# Side chains at the interface: a minibinder for a DUF2004 protein

The target is a DUF2004 domain-containing protein from Streptosporangium: MPEVTIVTLMEQLAFASTTLVTFKDRTYRWVDVKHFRVTTRQDDEPLLTALLTHQLYRDDYLGSDPRKENGPVHGPYRLDALSAASFEEVDQETACATIRTWAGRYADLPETVAHDLEAEVYPLIRAATSRYRLRDLDEAARDDDLGWILGEFHELVLIDRNEDSLTVVVASDD

The starting design is a minibinder of 77 residues: SRETRLERFLREEGQRWTAEDISPKRLFYVIMSWYRDNGYGYLDRYEDEIRDEVFRMADEGYSNEEIFDYLLDLARR

Modelled complex:
């Protein structure tokens, strides 16, 4: 067997861990962070495509049993409405501002939440070698049933080539 | 004696879904999704009425535990 055939059987993104930061206030806001290891020498666009097909990207963010067939969604969006083109590359300042603006929208952050964001989120944005933001998709991309449960939905995909990692950060509310 | 699926759900998930940081909207969705998957799909035709009652209870200051109890009582008919 050619060496290339063996490599193409390897999982391109290997799930490592997840972290959840909750605001624990009446705004029902949270930040979900999924960490993947990059196991192949692919450019960013193939990695985004691999992410979109990864089992753990199929997540409604509602705490449903992931083994259920609740339709193939990612947050409020149908998976079939998403592609690598749904992401726009952004710089560090824009990526950080996306989270900070959302986090500060209603009131001053509790000190514990501000600490958790500075520990779990912003260092990942700063360390990334490329950063992608999910575009504001129109209503046609939303699932008929699940697409209206979450409020705001802000997603960053952070690629760190120095550590061979890909991280999905979702800041949302319900 | 054997534990029913509903009794197991109550025992294993009740504290998770009655926590203070769970929105009434999320609680409603998760419970109704569980019902759909576990033989209580007939409740779907009352979904609008159940949703409206959950949100009314939340607006009137009912706790998530009280709303959870209401949702579980739907299956006891």
């Amino acid at each position: 067997m050619p060496e290339v055939t063996i490599v193409t059987l390897m999982e391109q993104l290997a799930f490592a861990s997840t972290t959840l930061v909750t605001f624990k206030d009446r705004t029902y806001r949270w930040v979900d962070v999924k960490h993947f290891r990059v196991t192949t020498r692919q450019d960013d666009e193939p990695l985004l495509t691999a992410l979109l097909t990864h089992q753990l990207y199929r997540d409604d963010y509602l705490g449903s049993d992931p083994r259920k067939e609740n339709g193939p969604v990612h947050g409020p969006y149908r998976l079939d409405a998403l592609s690598a083109a749904s992401f726009e590359e952004v710089d560090q300042e824009t990526a950080c501002a996306t989270i900070r603006t959302w986090a500060g929208r209603y009131a001053d952050l509790p000190e514990t939440v501000a600490h958790d964001l500075e520990a779990e989120v912003y260092p990942l944005i700063r360390a990334a070698t490329s950063r992608y933001r999910l575009r504001d998709l129109d209503e046609a991309a939303r699932d008929d049933d699940l697409g209206w449960i979450l409020g705001e939905f802000h997603e960053l995909v952070l690629i760190d080539r120095n550590e061979d990692s890909l991280t999905v950060v979702v800041a949302s509310d319900d | 004696s054997r534990e029913t699926r509903l009794e197991r759900f109550l025992r294993e998930e009740g504290q998770r879904w009655t926590a203070e940081d769970i929105s009434p909207k999320r609680l409603f969705y998760v419970i109704m999704s569980w019902y759909r998957d576990n033989g209580y799909g007939y409740l779907d035709r009352y979904e609008d009425e159940i949703r409206d009652e959950v949100f009314r209870m939340a607006d009137e200051g009912y706790s998530n535990e009280e709303i959870f109890d209401y949702l579980l009582d739907l299956a006891r008919r």

The site consists mostly of target loops, bordered by strands that carry L20, W30 and D32. The binder meets it with helix 2 and the loop leading into that helix. In this loop, D21 forms a salt bridge with target K24, while S23 rests against target Y28 and hydrogen-bonds to D174, the target's last residue. On helix 2, K25, R26 and Y29 cover a nonpolar patch around target L62 and I149, and R26 also pairs with target D174.

The structures and effects on binding described here are computed predictions, presumably reasonable guesses, and none has been measured. Each candidate is made from the current lead, initially the starting design, and compared with it.

## Helix 3 and the main binding face

The first candidate, E47K in helix 3, is predicted to be neutral. Neither glutamate nor lysine keeps a lasting contact with the target, which probably explains why reversing the charge matters so little. The substitution is not kept.

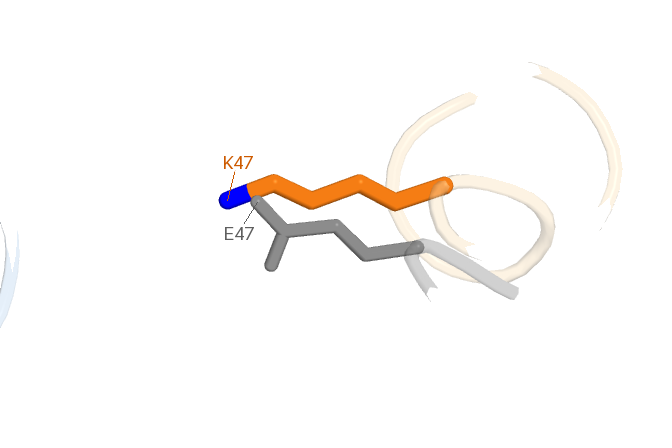
E47K is shown with the old side chain in gray and the new one in orange; target residues, blue in the close-ups, are too distant to appear here. Dashes in these pictures mark polar contacts in a single prediction; the description keeps to bonds found in a majority of the models.

D21G, in the loop before helix 2, comes out behind in the prediction. The aspartate that pairs with target K24 is gone, and the binder can no longer be placed reliably on the target. Glycine offers no side chain for any kind of contact and makes a loop more flexible, and either effect could contribute.

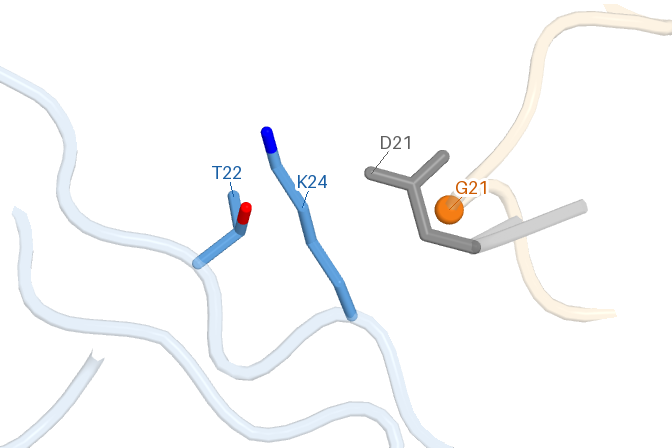
D21G is shown with target T22 and K24.

R16I/S23E/Y29F/V30I is predicted to impair binding. In the current lead, loop residue R16 only grazes target G63, and V30 on helix 2 only grazes target L62. The other changes are more central: S23E puts an acid where serine hydrogen-bonds to target D174, and Y29F takes the hydroxyl from a ring lying on target L62, L146 and I149. Repulsion between the acids is plausible, but the modelled complex is uncertain and no single substitution can be blamed.

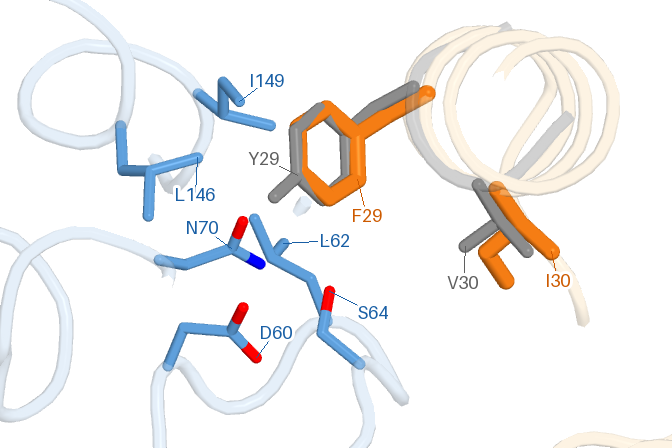
Y29F and V30I are shown with target D60, L62, S64, N70, L146 and I149.

With K25A/R26K/R36Y/D37E, all in helix 2, the design is a poorer predicted binder. Alanine removes most of the K25 side chain that lies along target I149 and D174. R26K and D37E keep their charges but alter the geometry offered to target D174 and K68, respectively, while R36 has no regular partner to lose. The candidate finds no dependable placement, so its own contacts cannot be read.

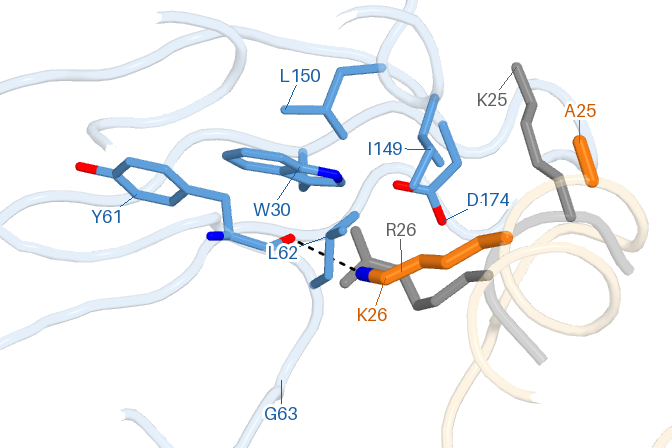
R26K and K25A are shown with target residues including Y61, L62, I149 and D174.

## The loop before helix 2

D21L is predicted to improve binding by a large margin. Leucine gives up the salt bridge to target K24 and instead nestles against that lysine, whose long stem is hydrocarbon. The binder shifts: its Q15 now hydrogen-bonds to the backbone of target G63, and its R16 hydrogen-bonds to target T18 and leans on target L20, while its Y29 leaves target L146.

Compare this with D21G. Both substitutions remove the salt bridge, yet their outcomes are opposite, which suggests that nonpolar bulk matters more here than a matching charge. D21L becomes the current lead.

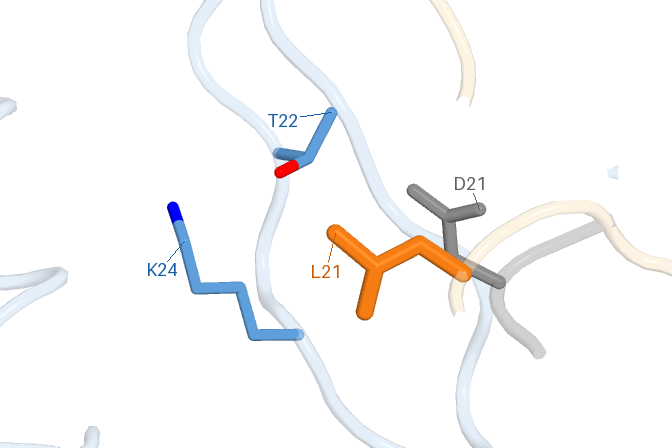
D21L is shown with target T22 and K24.

The R16K candidate is expected to be a weaker binder. Like arginine, lysine hydrogen-bonds to target T18, lies against target L20 and forms a salt bridge with target D32. The contacts therefore do not explain the difference, and R16 stays.

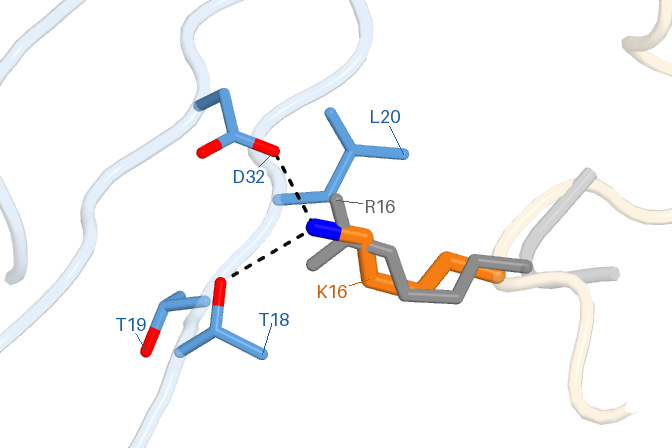
R16K is shown with target T18, T19, L20 and D32.

W17R/Y35L/E47K/F55M comes out ahead in the prediction. In the loop, W17 touches target L20, T22 and W30, whereas arginine keeps only W30, an aromatic partner that can suit its flat, positive head. Positions 35 in helix 2 and 55 in helix 3 have no persistent contact before or after. K47, which had no partner when tried in the starting design, now forms a salt bridge with target D145.

Other binder residues adjust. Q15 moves its hydrogen bond from the backbone of target G63 to that of L62, L21 adds contact with target D25, and K25 meets target W148. The hydrogen bonds from R16 to target T18 and from K25 to the backbone of target I149 are lost. The gain cannot be assigned to any one substitution, and all four pass into the current lead alongside D21L.

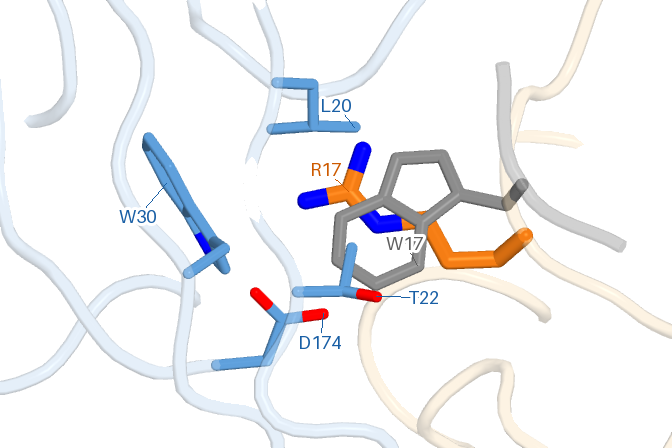
W17R is shown with target L20, T22, W30 and D174.

S23L, just before helix 2, is predicted to be strongly deleterious. Serine fits against target Y28 and hydrogen-bonds to target D174, and with leucine the binder has no well-defined position. Leucine is larger and lacks a hydroxyl, so crowding and the lost bond are both likely causes. The side chain favored at position 21 is thus disfavored only two residues along.

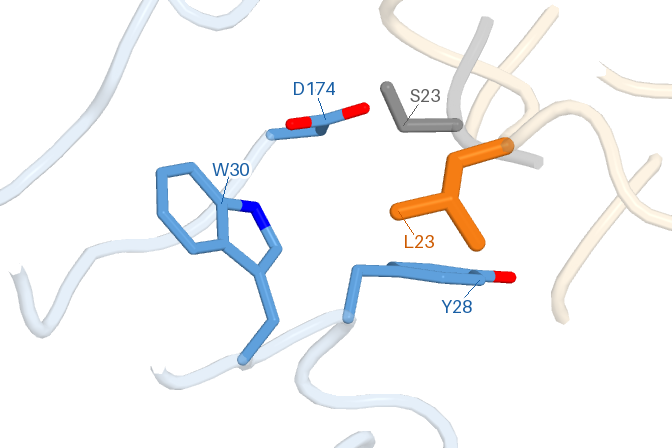
S23L is shown with target Y28, W30 and D174.

## Helix 2 and its neighbors around target L62 and D174

S23V/K25F/R26V/R36N falls far behind in the prediction. The valines remove the hydrogen bond from S23 and the salt bridge from R26 to target D174. Phenylalanine replaces a flexible lysine beside target W148 and I149, and R36N removes a positive charge near target R67. Any relief of that repulsion is apparently outweighed, although the complex is too uncertain to show how.

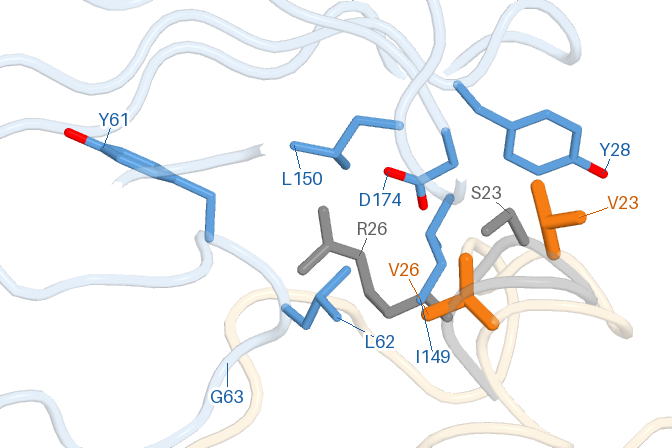
R26V and S23V are shown with target residues including Y28, Y61, L62 and D174.

For S33E, farther along helix 2, predicted binding is essentially unchanged. Serine only brushes target S64 and R67, while the longer glutamate hydrogen-bonds to target N70. Binder M55 also reaches target W148, but binder Q15 loses its bond to the backbone of target L62. An added hydrogen bond need not be a net gain, since polar groups give up water to form it. S33 is retained.

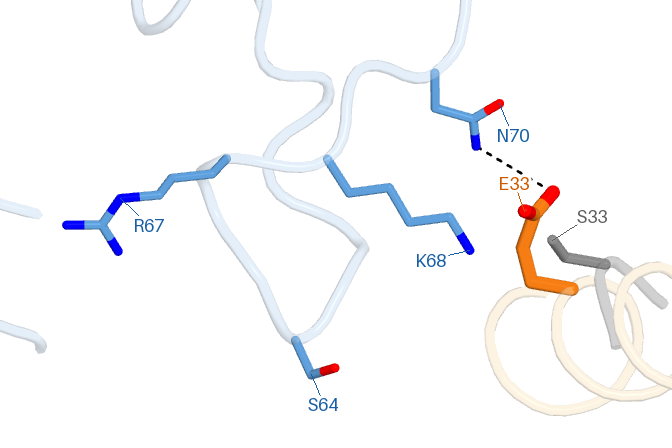
S33E is shown with target S64, R67, K68 and N70.

Q15S/I22L/R26W/Y29I gives a much poorer predicted binder. Tryptophan at 26 touches target L62 and bonds to its backbone, but loses arginine's links to target Y61 and D174. Isoleucine at 29 keeps only target I149, whereas tyrosine in the current lead also covers target L62 and L146 and hydrogen-bonds to target D60 and S64. In the loop, S15 lacks glutamine's bond to the target backbone, and position 22 remains marginal. The binder shifts and its R17 pairs with target D174, seemingly too little to offset these losses.

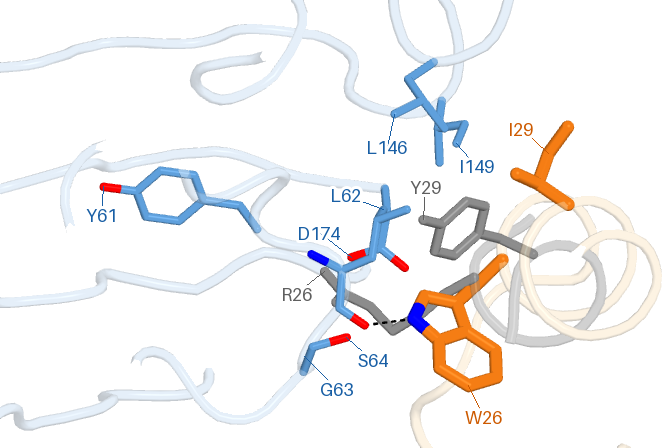
Y29I and R26W are shown with target residues including Y61, L62, S64, I149 and D174.

R16K/K25E/R26I/D37H is predicted to impair binding severely. The binder adopts a different pose, in which I26 still touches target L62 and D174 but makes none of arginine's polar bonds. E25 loses target W148 and scarcely reaches target I149, and its negative charge may be unwelcome near target D174. K16 keeps the salt bridge to target D32, although this substitution was unfavorable alone in an earlier lead. Position 37 has no stable contact in either the current lead or this candidate.

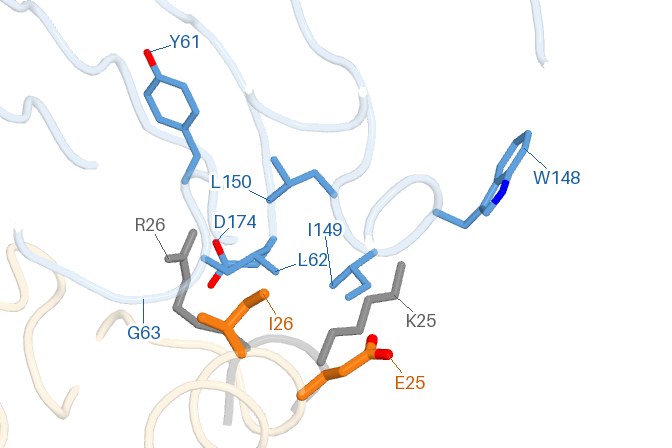
R26I and K25E are shown with target residues including L62, W148, I149 and D174.

The E13R/R16P/R17K/S23D candidate is expected to be a far weaker binder. E13 in helix 1 has no lasting contact, but proline removes the R16 side chain that engages target L20 and D32, and it constrains the loop. Lysine replaces the arginine on target W30, and S23D would set an acid beside target D174. No trustworthy arrangement emerges, so these remain possible contributors.

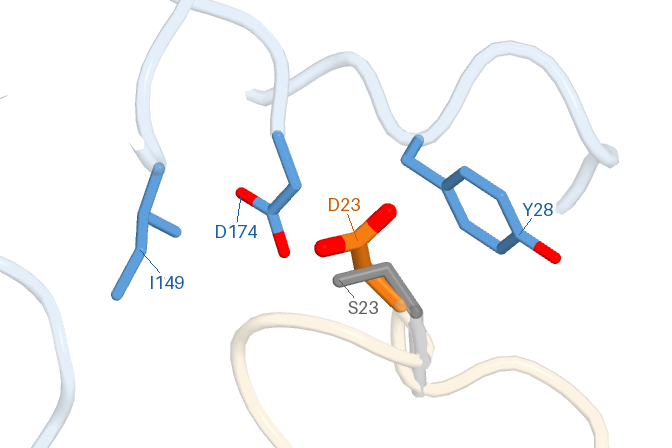
S23D, laid onto the pose of the current lead, is shown with target Y28, I149 and D174.

R26K on its own comes out far behind in the prediction. Lysine still hydrogen-bonds to the backbone of target Y61 and touches target L62 and D174, but its salt bridge to D174 is absent. Binder Y29 also loses its bond to target D60. New links from binder R17 to target D174 and from binder K25 to the backbone of target I149 do not compensate. Positive charge alone seems insufficient: arginine's broad guanidinium group can probably serve backbone and carboxylate together in a way that lysine's amine does not.

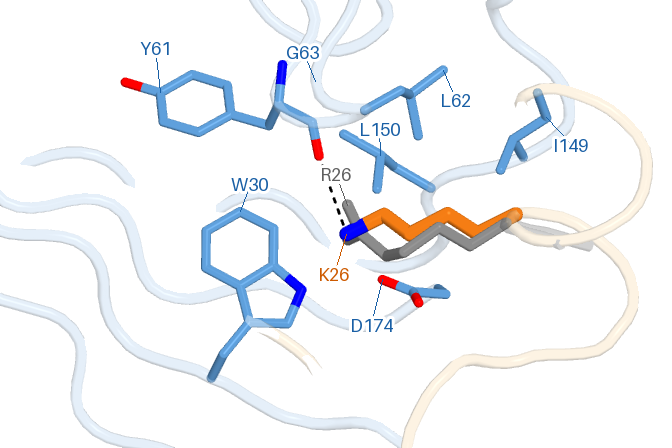
R26K is shown with target residues including W30, Y61, L62 and D174.

L21K/R26Y/Y29P/R36V is predicted to be highly deleterious. L21K places a positive charge by target K24, R26Y removes the charge that pairs with target D174, and R36V removes the one near target R67. Y29P discards an extensively engaged ring and puts proline, which lacks a backbone NH, inside helix 2. The binder's position becomes uncertain, and the effects cannot be separated.

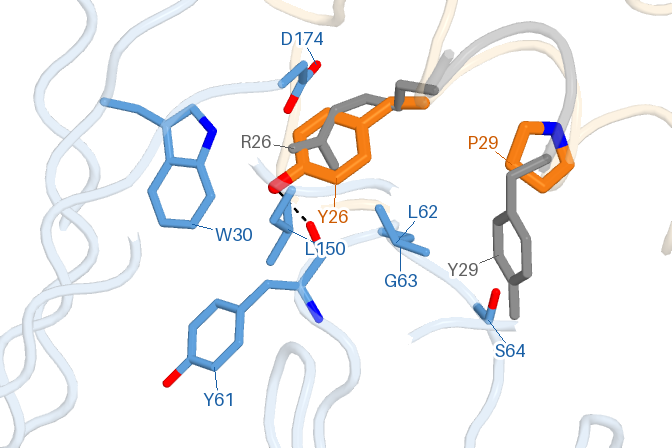
R26Y and Y29P are shown with target residues including Y61, L62, S64 and D174.

## The flanks: the loop and helix 3

Q15H/R17L/S23V/M55I is a much poorer predicted binder. It replaces the loop residues that meet the backbone of target L62, target W30 and target D174, along with M55 in helix 3, which has no regular partner. The prediction does not settle on a binding mode. Loss of the S23 hydroxyl is a reasonable suspect given S23L, but this candidate does not isolate it.

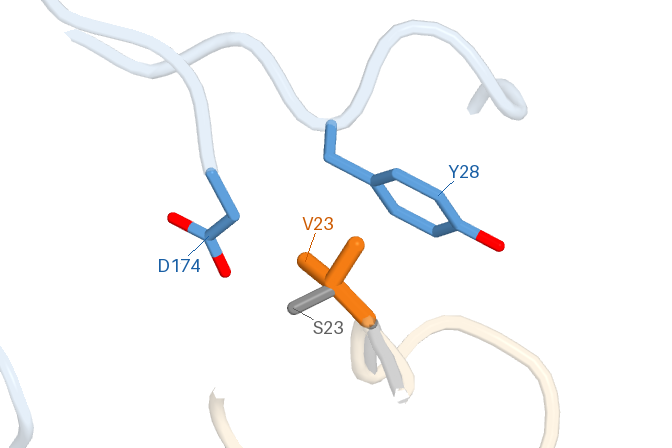
S23V, laid onto the pose of the current lead, is shown with target Y28 and D174.

R51Y, in helix 3, comes out about level in the prediction. Arginine lies against target W148, while tyrosine makes no sustained contact. Elsewhere, binder R16 gains a hydrogen bond to target T18, and binder K25 trades contact with target W148 for bonds to the backbone of target I149 and D174. Binder Q15 loses its bond to target L62, and binder L21 leaves target D25. These changes may roughly cancel, and R51 stays.

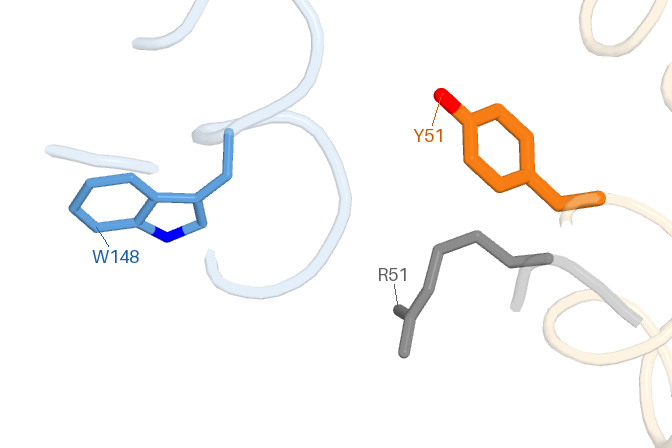
R51Y is shown with target W148.

## The interface as a whole

The best design overall carries W17R/D21L/Y35L/E47K/F55M. It is expected to be a far stronger binder than the starting design, and its interface is modelled with confidence.

Its sequence is: SRETRLERFLREEGQRRTAELISPKRLFYVIMSWLRDNGYGYLDRYKDEIRDEVMRMADEGYSNEEIFDYLLDLARR

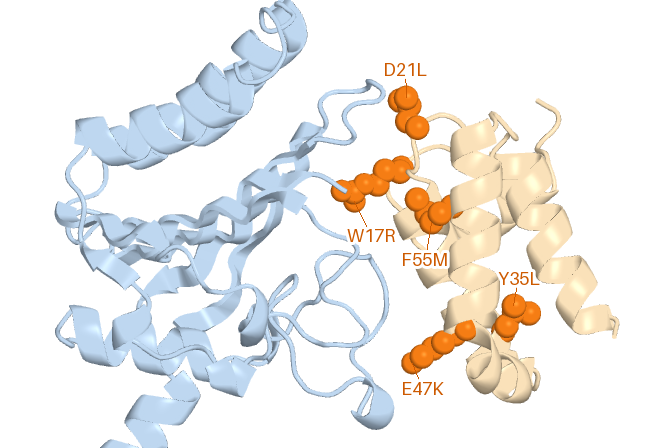
The whole final complex is shown with the target in pale blue, the binder in pale orange and the side chains that differ from the start as orange spheres.

At the center of the interface, the predictions favor a small hydrogen-bonding serine at binder position 23 and an arginine at 26, both engaging target D174. They also favor nonpolar leucine at 21 against target K24, and arginine over lysine at 16 near target L20 and D32. Each of these preferences is supported by a single substitution.

Other preferences are less certain because they rest on combined changes. Binder K25 lays a long side chain along target W148 and I149, with binder F28 also touching W148, and binder Y29 supplies a ring for the nonpolar patch and hydrogen bonds to target D60 and S64. Binder R17 on target W30 and K47 beside target D145 belong to a favorable group, while positions 33 and 51 tolerate the substitutions tried.

The predictions argue against glycine at 21, bulky or acidic residues at 23, and any tested replacement of R26, even lysine. More tentatively, they disfavor an acid at 25 and proline at 16 or 29. What they favor for this target is precise polar pairing around its D174, surrounded by side chains that cover the neighboring nonpolar surfaces.